Student: What surface does the binder cover on this cyclic nucleotide-binding domain-containing protein from unclassified Spirochaetota? These are the starting sequences.

Target: MDADTADIIKGIEGLNQLDDDGIAAIASASSLHSVPEGTMFFEADDVSGDVYFVISGIVGVSTSSPETKAPLRIDYTELLILRSGTIFGELSFLDGTRRSLTAVARERTLVLRLDGQLLKAVCDSNAFVGRAVYALLGKAAARAAKDVSMELRNLLAARS

Binder, a 94-residue minibinder: SDDEDLEELERLIDRLEREPSFDTVLQIAYLIVRIIRRLLEKHPEAAKDPELRSAVYRFIEAMLAAIGSGNKAKAREVVEAARELLEALRELSS

This is the structural model for those sequences.
Amino acid sequence: MDADTADIIKGIEGLNQLDDDGIAAIASASSLHSVPEGTMFFEADDVSGDVYFVISGIVGVSTSSPETKAPLRIDYTELLILRSGTIFGELSFLDGTRRSLTAVARERTLVLRLDGQLLKAVCDSNAFVGRAVYALLGKAAARAAKDVSMELRNLLAARS
Amino acid sequence: SDDEDLEELERLIDRLEREPSFDTVLQIAYLIVRIIRRLLEKHPEAAKDPELRSAVYRFIEAMLAAIGSGNKAKAREVVEAARELLEALRELSS
Repeated sequence: MDADTADIIKGIEGLNQLDDDGIAAIASASSLHSVPEGTMFFEADDVSGDVYFVISGIVGVSTSSPETKAPLRIDYTELLILRSGTIFGELSFLDGTRRSLTAVARERTLVLRLDGQLLKAVCDSNAFVGRAVYALLGKAAARAAKDVSMELRNLLAARS
Repeated sequence: SDDEDLEELERLIDRLEREPSFDTVLQIAYLIVRIIRRLLEKHPEAAKDPELRSAVYRFIEAMLAAIGSGNKAKAREVVEAARELLEALRELSS
């Protein structure tokens, strides 16, 4: 179990230069989860700071209809499809706020879950690990913002 | 419905002003995409509307600045841009 998580963490760009002690520290905050389609990783208003890395499968992130009880609709998940190699859940970890988005498995999905409290403790206790983790998560947040910005631009450009 | 989405957008903007959050900024952004997509299905000419285009680009700029810096204090600029965009969307929605 820990060896599998350590190997996965070594493969994440931005963490692959950490020494074995740094990798093991992150692995101690980690667990693997294989979940079926429809599993919610978190939903809006949750107080949670866990961070996820998609190993395989598809995760849909939505603004969540506040009143729907049904699974997410395909038409908005096209903007929010997260695939292998993607980090999600990082914004609440970074700024300490509750979730505003809902994240759901769109098919059978394998993720590395980084426990938010344990990950913060690891980052606080080892400055080199902390710098690498926060740089990685900052880049993930920037990518999310850039992706939605591109979609907005494309909507205005593509109309005929 | 379009009215429901515009009301939800207003609620999220108010929430962002009270409690700055990067998640809420992205939630607002995704909702705006949905609203504009529906608007353009009904009124394709709105893609050329100068007020809508200006409001969208201002919102993008504010969002990228806030999230890219990691500075929640910049959420106030996102709130202002989002409110201008909400007003433009209300005028263009019928």

Tutor: It covers the target's last helix, from Ala141 to Leu156, and a neighboring patch including Leu91, Asp95 and Ser100, mainly using its own second and fourth helices. All structures and binding changes here are computed, not measured.

Student: The starting design is the current lead. Does mutating binder Leu40 to Phe and Phe59 to Lys outperform it?

Tutor: No, the variant is predicted to underperform badly. Leu40 originally rests against target Leu155 and Arg159, and Phe59 against Leu152. The variant cannot be placed reliably, so its contacts are unknown, though a charged lysine plausibly suits that oily surface poorly.

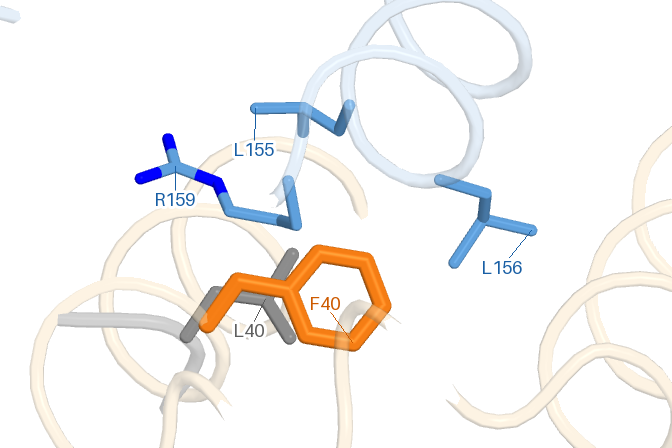
Leu40 to Phe, overlaid on the earlier pose near target Leu155, Leu156 and Arg159, with the old side chain gray, the new orange and target residues blue. These views use one predicted model apiece and draw its polar contacts as dashes; the text goes by what most predictions agree on, which may be fewer bonds.

Student: Do Ser21 to Leu and Tyr30 to Met tend to improve or spoil binding?

Tutor: Neither, by prediction. Leu21 trades a hydrogen bond to target Thr97 for packing against Asp95 and Thr97. Met30 leaves target Leu80 and Val148 but reaches Val61, Ser62 and Leu79, so the exchanges may balance.

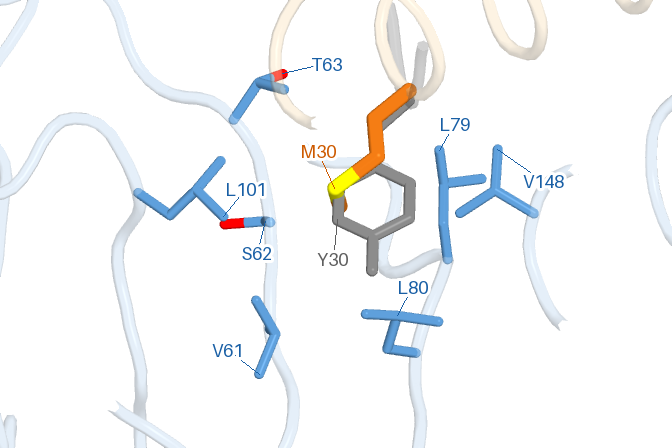
Tyr30 to Met among target Val61, Thr63, Leu79 and Leu101.

Student: Is binding diminished with Ala29 to His and Tyr30 to Trp?

Tutor: Yes, predicted binding falls sharply. His29 adds a hydrogen bond to target Val148's backbone and touches Leu152, while Trp30 gives up Leu101 for Tyr76 and Glu151. Binder Leu26 loses target Ala144. Enlarging adjacent side chains may crowd the interface.

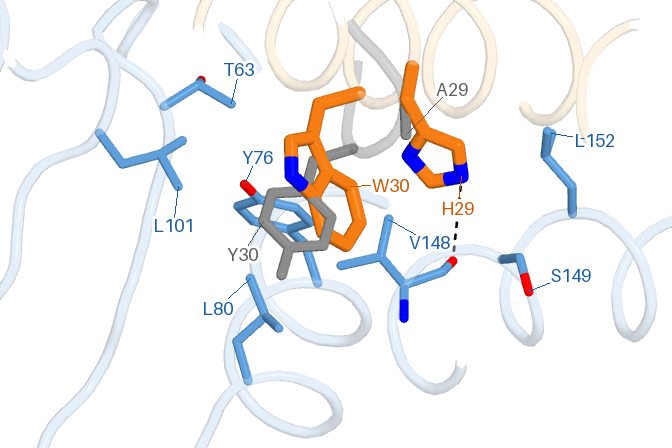
Tyr30 to Trp and Ala29 to His near target Tyr76, Leu101 and Val148.

Student: Do Glu8 to Met and Arg37 to Gln bring stronger binding?

Tutor: No, modelled binding matches the current lead. Gln37 keeps target Leu155 but loses the salt bridge to Glu151. Position 8, previously without a stable partner, now meets target Ser65 and Pro66, perhaps compensating.

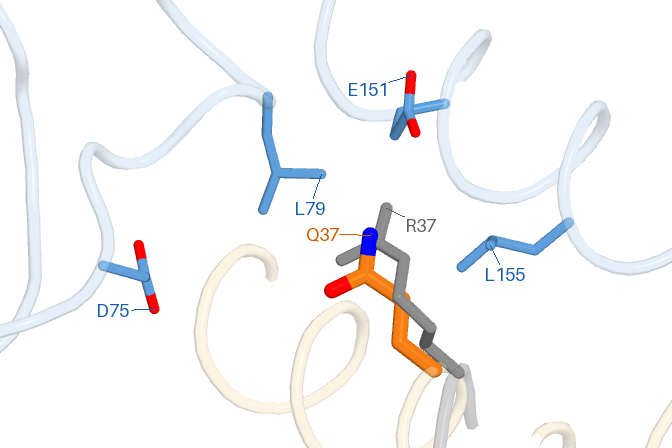
Arg37 to Gln beside target Glu151 and Leu155.

Student: Tell me whether Glu8 to Ala and Asp23 to Ser leave binding better or worse.

Tutor: It is computed to be about equal. Position 8 makes no lasting contact either way. Asp23 packs against target Leu91 and hydrogen-bonds to Ser92 and Ser100's backbone; the smaller serine bonds to Thr97 instead, so this loop seems to offer alternative partners.

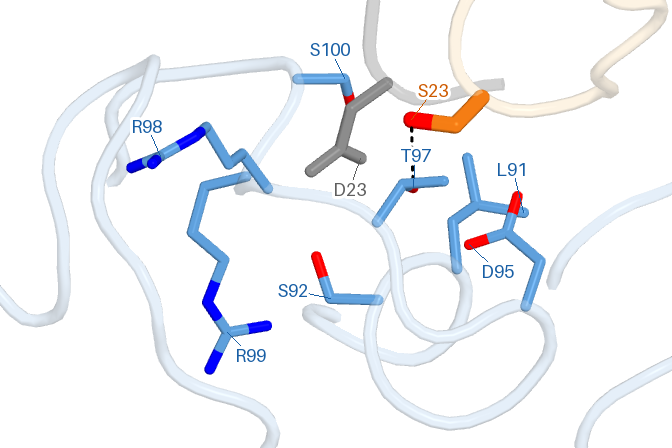
Asp23 to Ser near target Ser92, Thr97 and Ser100.

Student: Does Asp23 to Ser with Ile67 to Phe outperform the current lead?

Tutor: Yes, it is predicted to, and it becomes the current lead. Ser23 now hydrogen-bonds to target Asp95 and Thr97. Phe67 lies on target Ala141 and Ala145 as isoleucine does, and its broad ring may cover those small residues better. The previous variant hints that phenylalanine matters, but neither mutation appears alone.

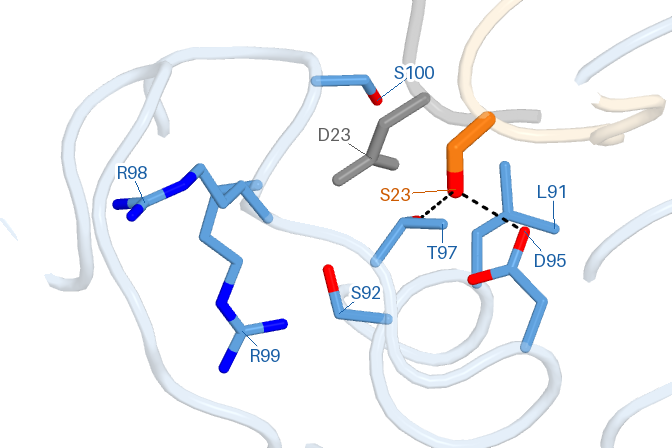
Asp23 to Ser beside target Asp95 and Thr97.

Student: Do Arg37 to Leu and Met63 to Gly improve or spoil binding?

Tutor: They are expected to spoil it. Leu37 loses the bridge to target Glu151 and only grazes Leu155. Glycine removes binder Met63's packing against target Ala145, Val148 and Ser149, and may also loosen its own helix. The binder shifts position.

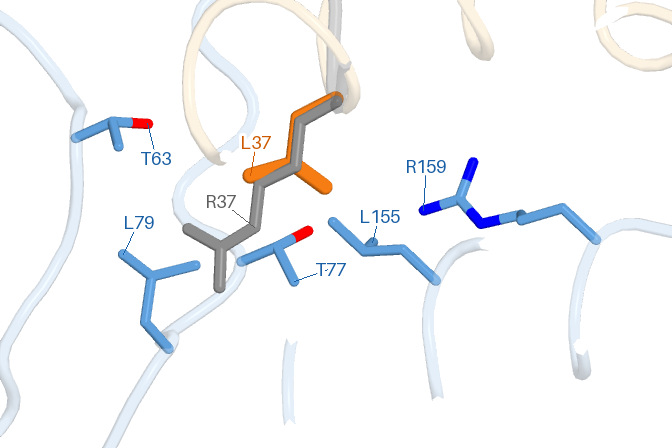
Arg37 to Leu near target Leu79 and Leu155, with the old binder overlaid on the new pose.

Student: Is binding diminished with Ser23 to Trp and Gln27 to Pro?

Tutor: Yes, in the prediction. Trp23 replaces hydrogen bonds to target Asp95 and Thr97 with packing on Leu94, Asp95 and Ala141. Pro27 retains little of glutamine's contact with target Ser100, and proline, lacking a backbone hydrogen-bond donor, may disturb the helix.

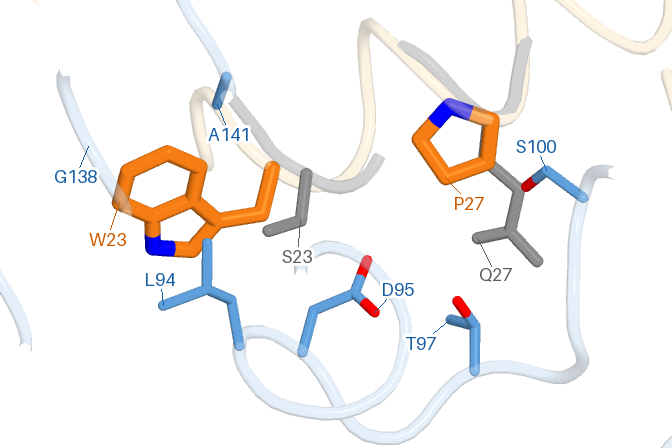
Ser23 to Trp and Gln27 to Pro near target Asp95, Ser100 and Ala141, with the old binder overlaid on the new pose.

Student: Do Ser23 to His and Leu26 to Tyr strengthen binding?

Tutor: No, modelled binding weakens. His23 loses target Asp95 but hydrogen-bonds to Ser92, Thr97 and Arg98. Tyr26 keeps leucine's partners and adds a bond to target Ala141's backbone. However, binder Ala29 and Met63 both lose target Val148, so the added bulk may cost packing nearby.

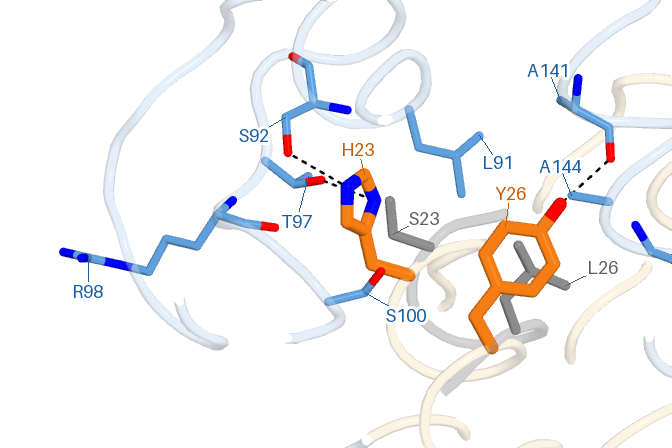
Ser23 to His and Leu26 to Tyr near target Ser92, Thr97 and Ala141.

Student: Do Tyr30 to Leu and Lys48 to Arg leave binding better or worse?

Tutor: Neither; the predictions look about equal. Leu30 swaps target Val61 and Leu80 for Leu79, keeping Thr63, Leu101 and Val148, so an aromatic ring seems unnecessary. Arg48 loses lysine's contact with target Ser160.

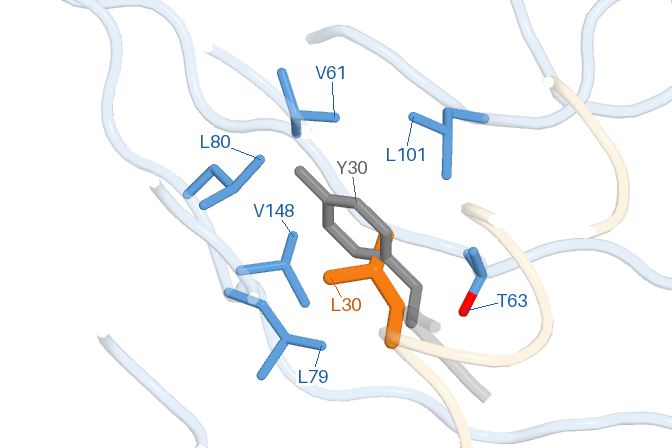
Tyr30 to Leu among target Thr63, Leu79, Leu101 and Val148.

Student: Does Leu26 to His with Tyr30 to Leu outperform the current lead?

Tutor: Yes, by prediction, and both mutations carry forward. His26 keeps target Leu91 and Ala144, leaves Ala145 and gains a hydrogen bond to Ser100. Leu30 settles against target Val61, Leu79 and Leu101, while binder Arg15 and Gln27 engage target Asp45. Histidine may suit this boundary between oily and polar surfaces, though its effect is not isolated.

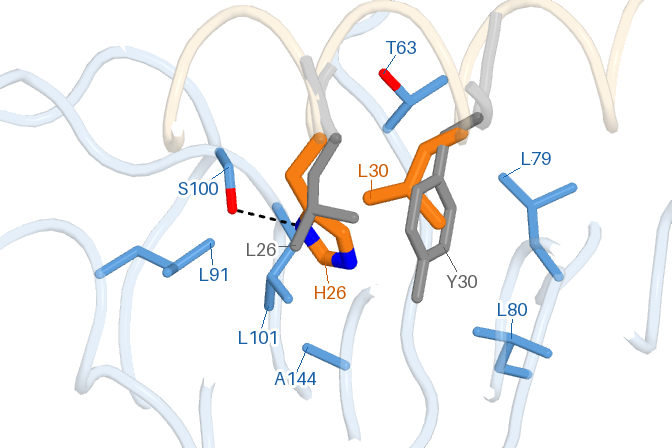
Tyr30 to Leu and Leu26 to His near target Leu79, Leu91, Ser100 and Leu101.

Student: Do Ile36 to Val and Leu64 to Glu improve or spoil binding?

Tutor: They are computed to do neither. Val36 still touches target Leu155. Glu64 gives up target Ala145 but hydrogen-bonds to Ser149 and forms a salt bridge with Arg153, which may just repay the lost packing.

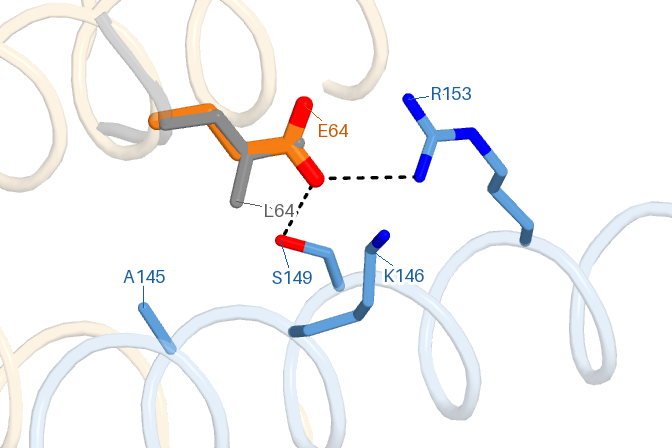
Leu64 to Glu beside target Ala145, Ser149 and Arg153.

Student: Is binding diminished with Arg15 to Lys and Arg34 to Pro?

Tutor: Yes, it is predicted to drop. Lys15 loses the bridge to target Asp45 despite keeping the charge. Pro34 loses packing on target Thr63 and Leu79 and a bond to Ser64's backbone, and may kink its helix. Binder His26's bond to target Ser100 also disappears.

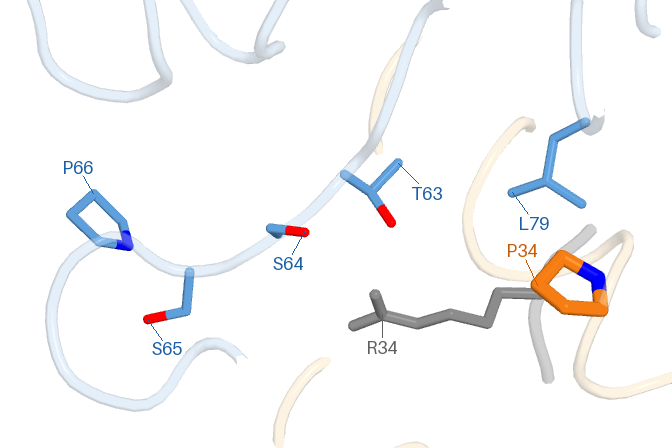
Arg34 to Pro near target Thr63, Ser64 and Leu79.

Student: Do Gln27 to Ser and Leu30 to Val bring stronger binding?

Tutor: No, computed binding weakens. Ser27 gives up target Asp45 and hydrogen-bonds to Ser100, which binder His26 no longer touches. Val30 keeps target Leu79 and Leu101 but misses Val61. Both replacements may be too short.

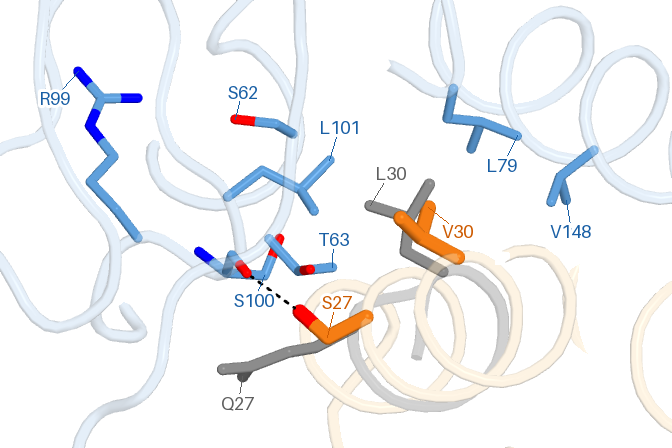
Leu30 to Val and Gln27 to Ser near target Leu79, Ser100 and Leu101.

Student: Tell me whether Arg37 to Val and Tyr57 to Lys leave binding better or worse.

Tutor: Worse, as modelled. Here Arg37 bridges to target Glu151 and bonds to the backbone of Glu78 and Leu79; valine keeps only the packing on Leu155. Lys57 loses tyrosine's faint contact with target Arg153 and Leu156. Since glutamine at 37 is tolerated earlier, length and polarity may matter more than charge.

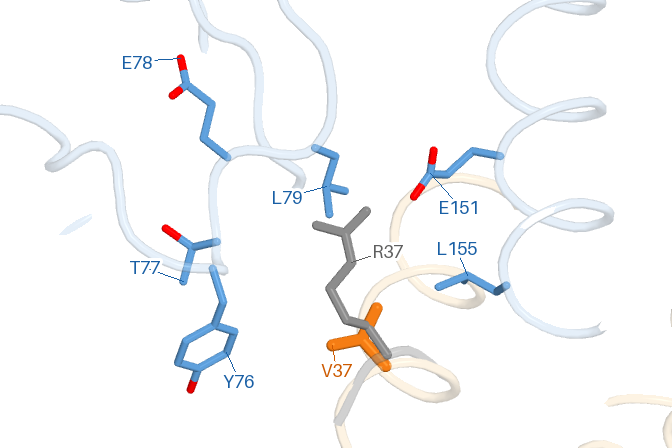
Arg37 to Val near target Glu78, Leu79, Glu151 and Leu155.

Student: Does Ser23 to Asp with Phe67 to Met outperform the current lead?

Tutor: No, it is predicted to underperform. Asp23 trades bonds with target Asp95 and Arg98 for the backbone of Ser100 and Leu101. Met67 keeps target Ala145 but swaps Ala141 for Leu91. That fits a preference for the ring, although either mutation could be responsible.

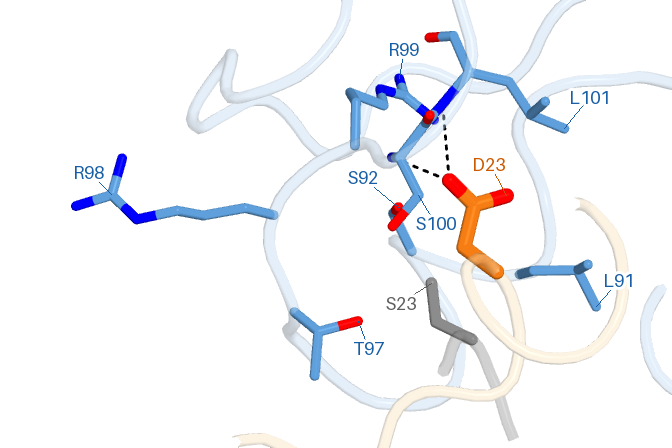
Ser23 to Asp near target Arg98, Ser100 and Leu101.

Student: Which design is best overall?

Tutor: The one with Asp23 to Ser, Leu26 to His, Tyr30 to Leu and Ile67 to Phe. Its predicted binding is far better than the starting design's, with a confidently modelled interface.

Final binder: SDDEDLEELERLIDRLEREPSFSTVHQIALLIVRIIRRLLEKHPEAAKDPELRSAVYRFIEAMLAAFGSGNKAKAREVVEAARELLEALRELSS

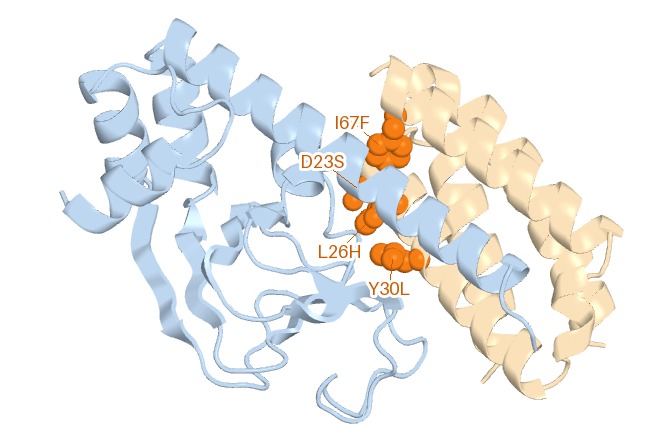
The final complex, with the target pale blue, the binder pale orange and the changed side chains as orange spheres.

Student: What does this target want from a binder?

Tutor: The predictions favor nonpolar cover along its last helix: binder Phe67 over target Ala141 and Ala145, Met63 against Val148, Phe59 and Ile60 against Leu152, and Ile36 and Leu40 against Leu155. Binder position 30 suits a medium hydrophobic side chain facing target Val61, Leu79 and Leu101.

Around the target's loops they favor polar binder residues: small Ser23 near Asp95, His26 at Ser100, Gln27 and Arg15 toward Asp45, and long Arg34 and Arg37 reaching Ser64 and Glu78.

They disfavor variants with extra bulk at binder 23, 29 or 30, proline at 27 or 34, glycine at 63, lysine at 59, or a nonpolar residue at 37. Because the mutations come in pairs, each individual preference remains an inference.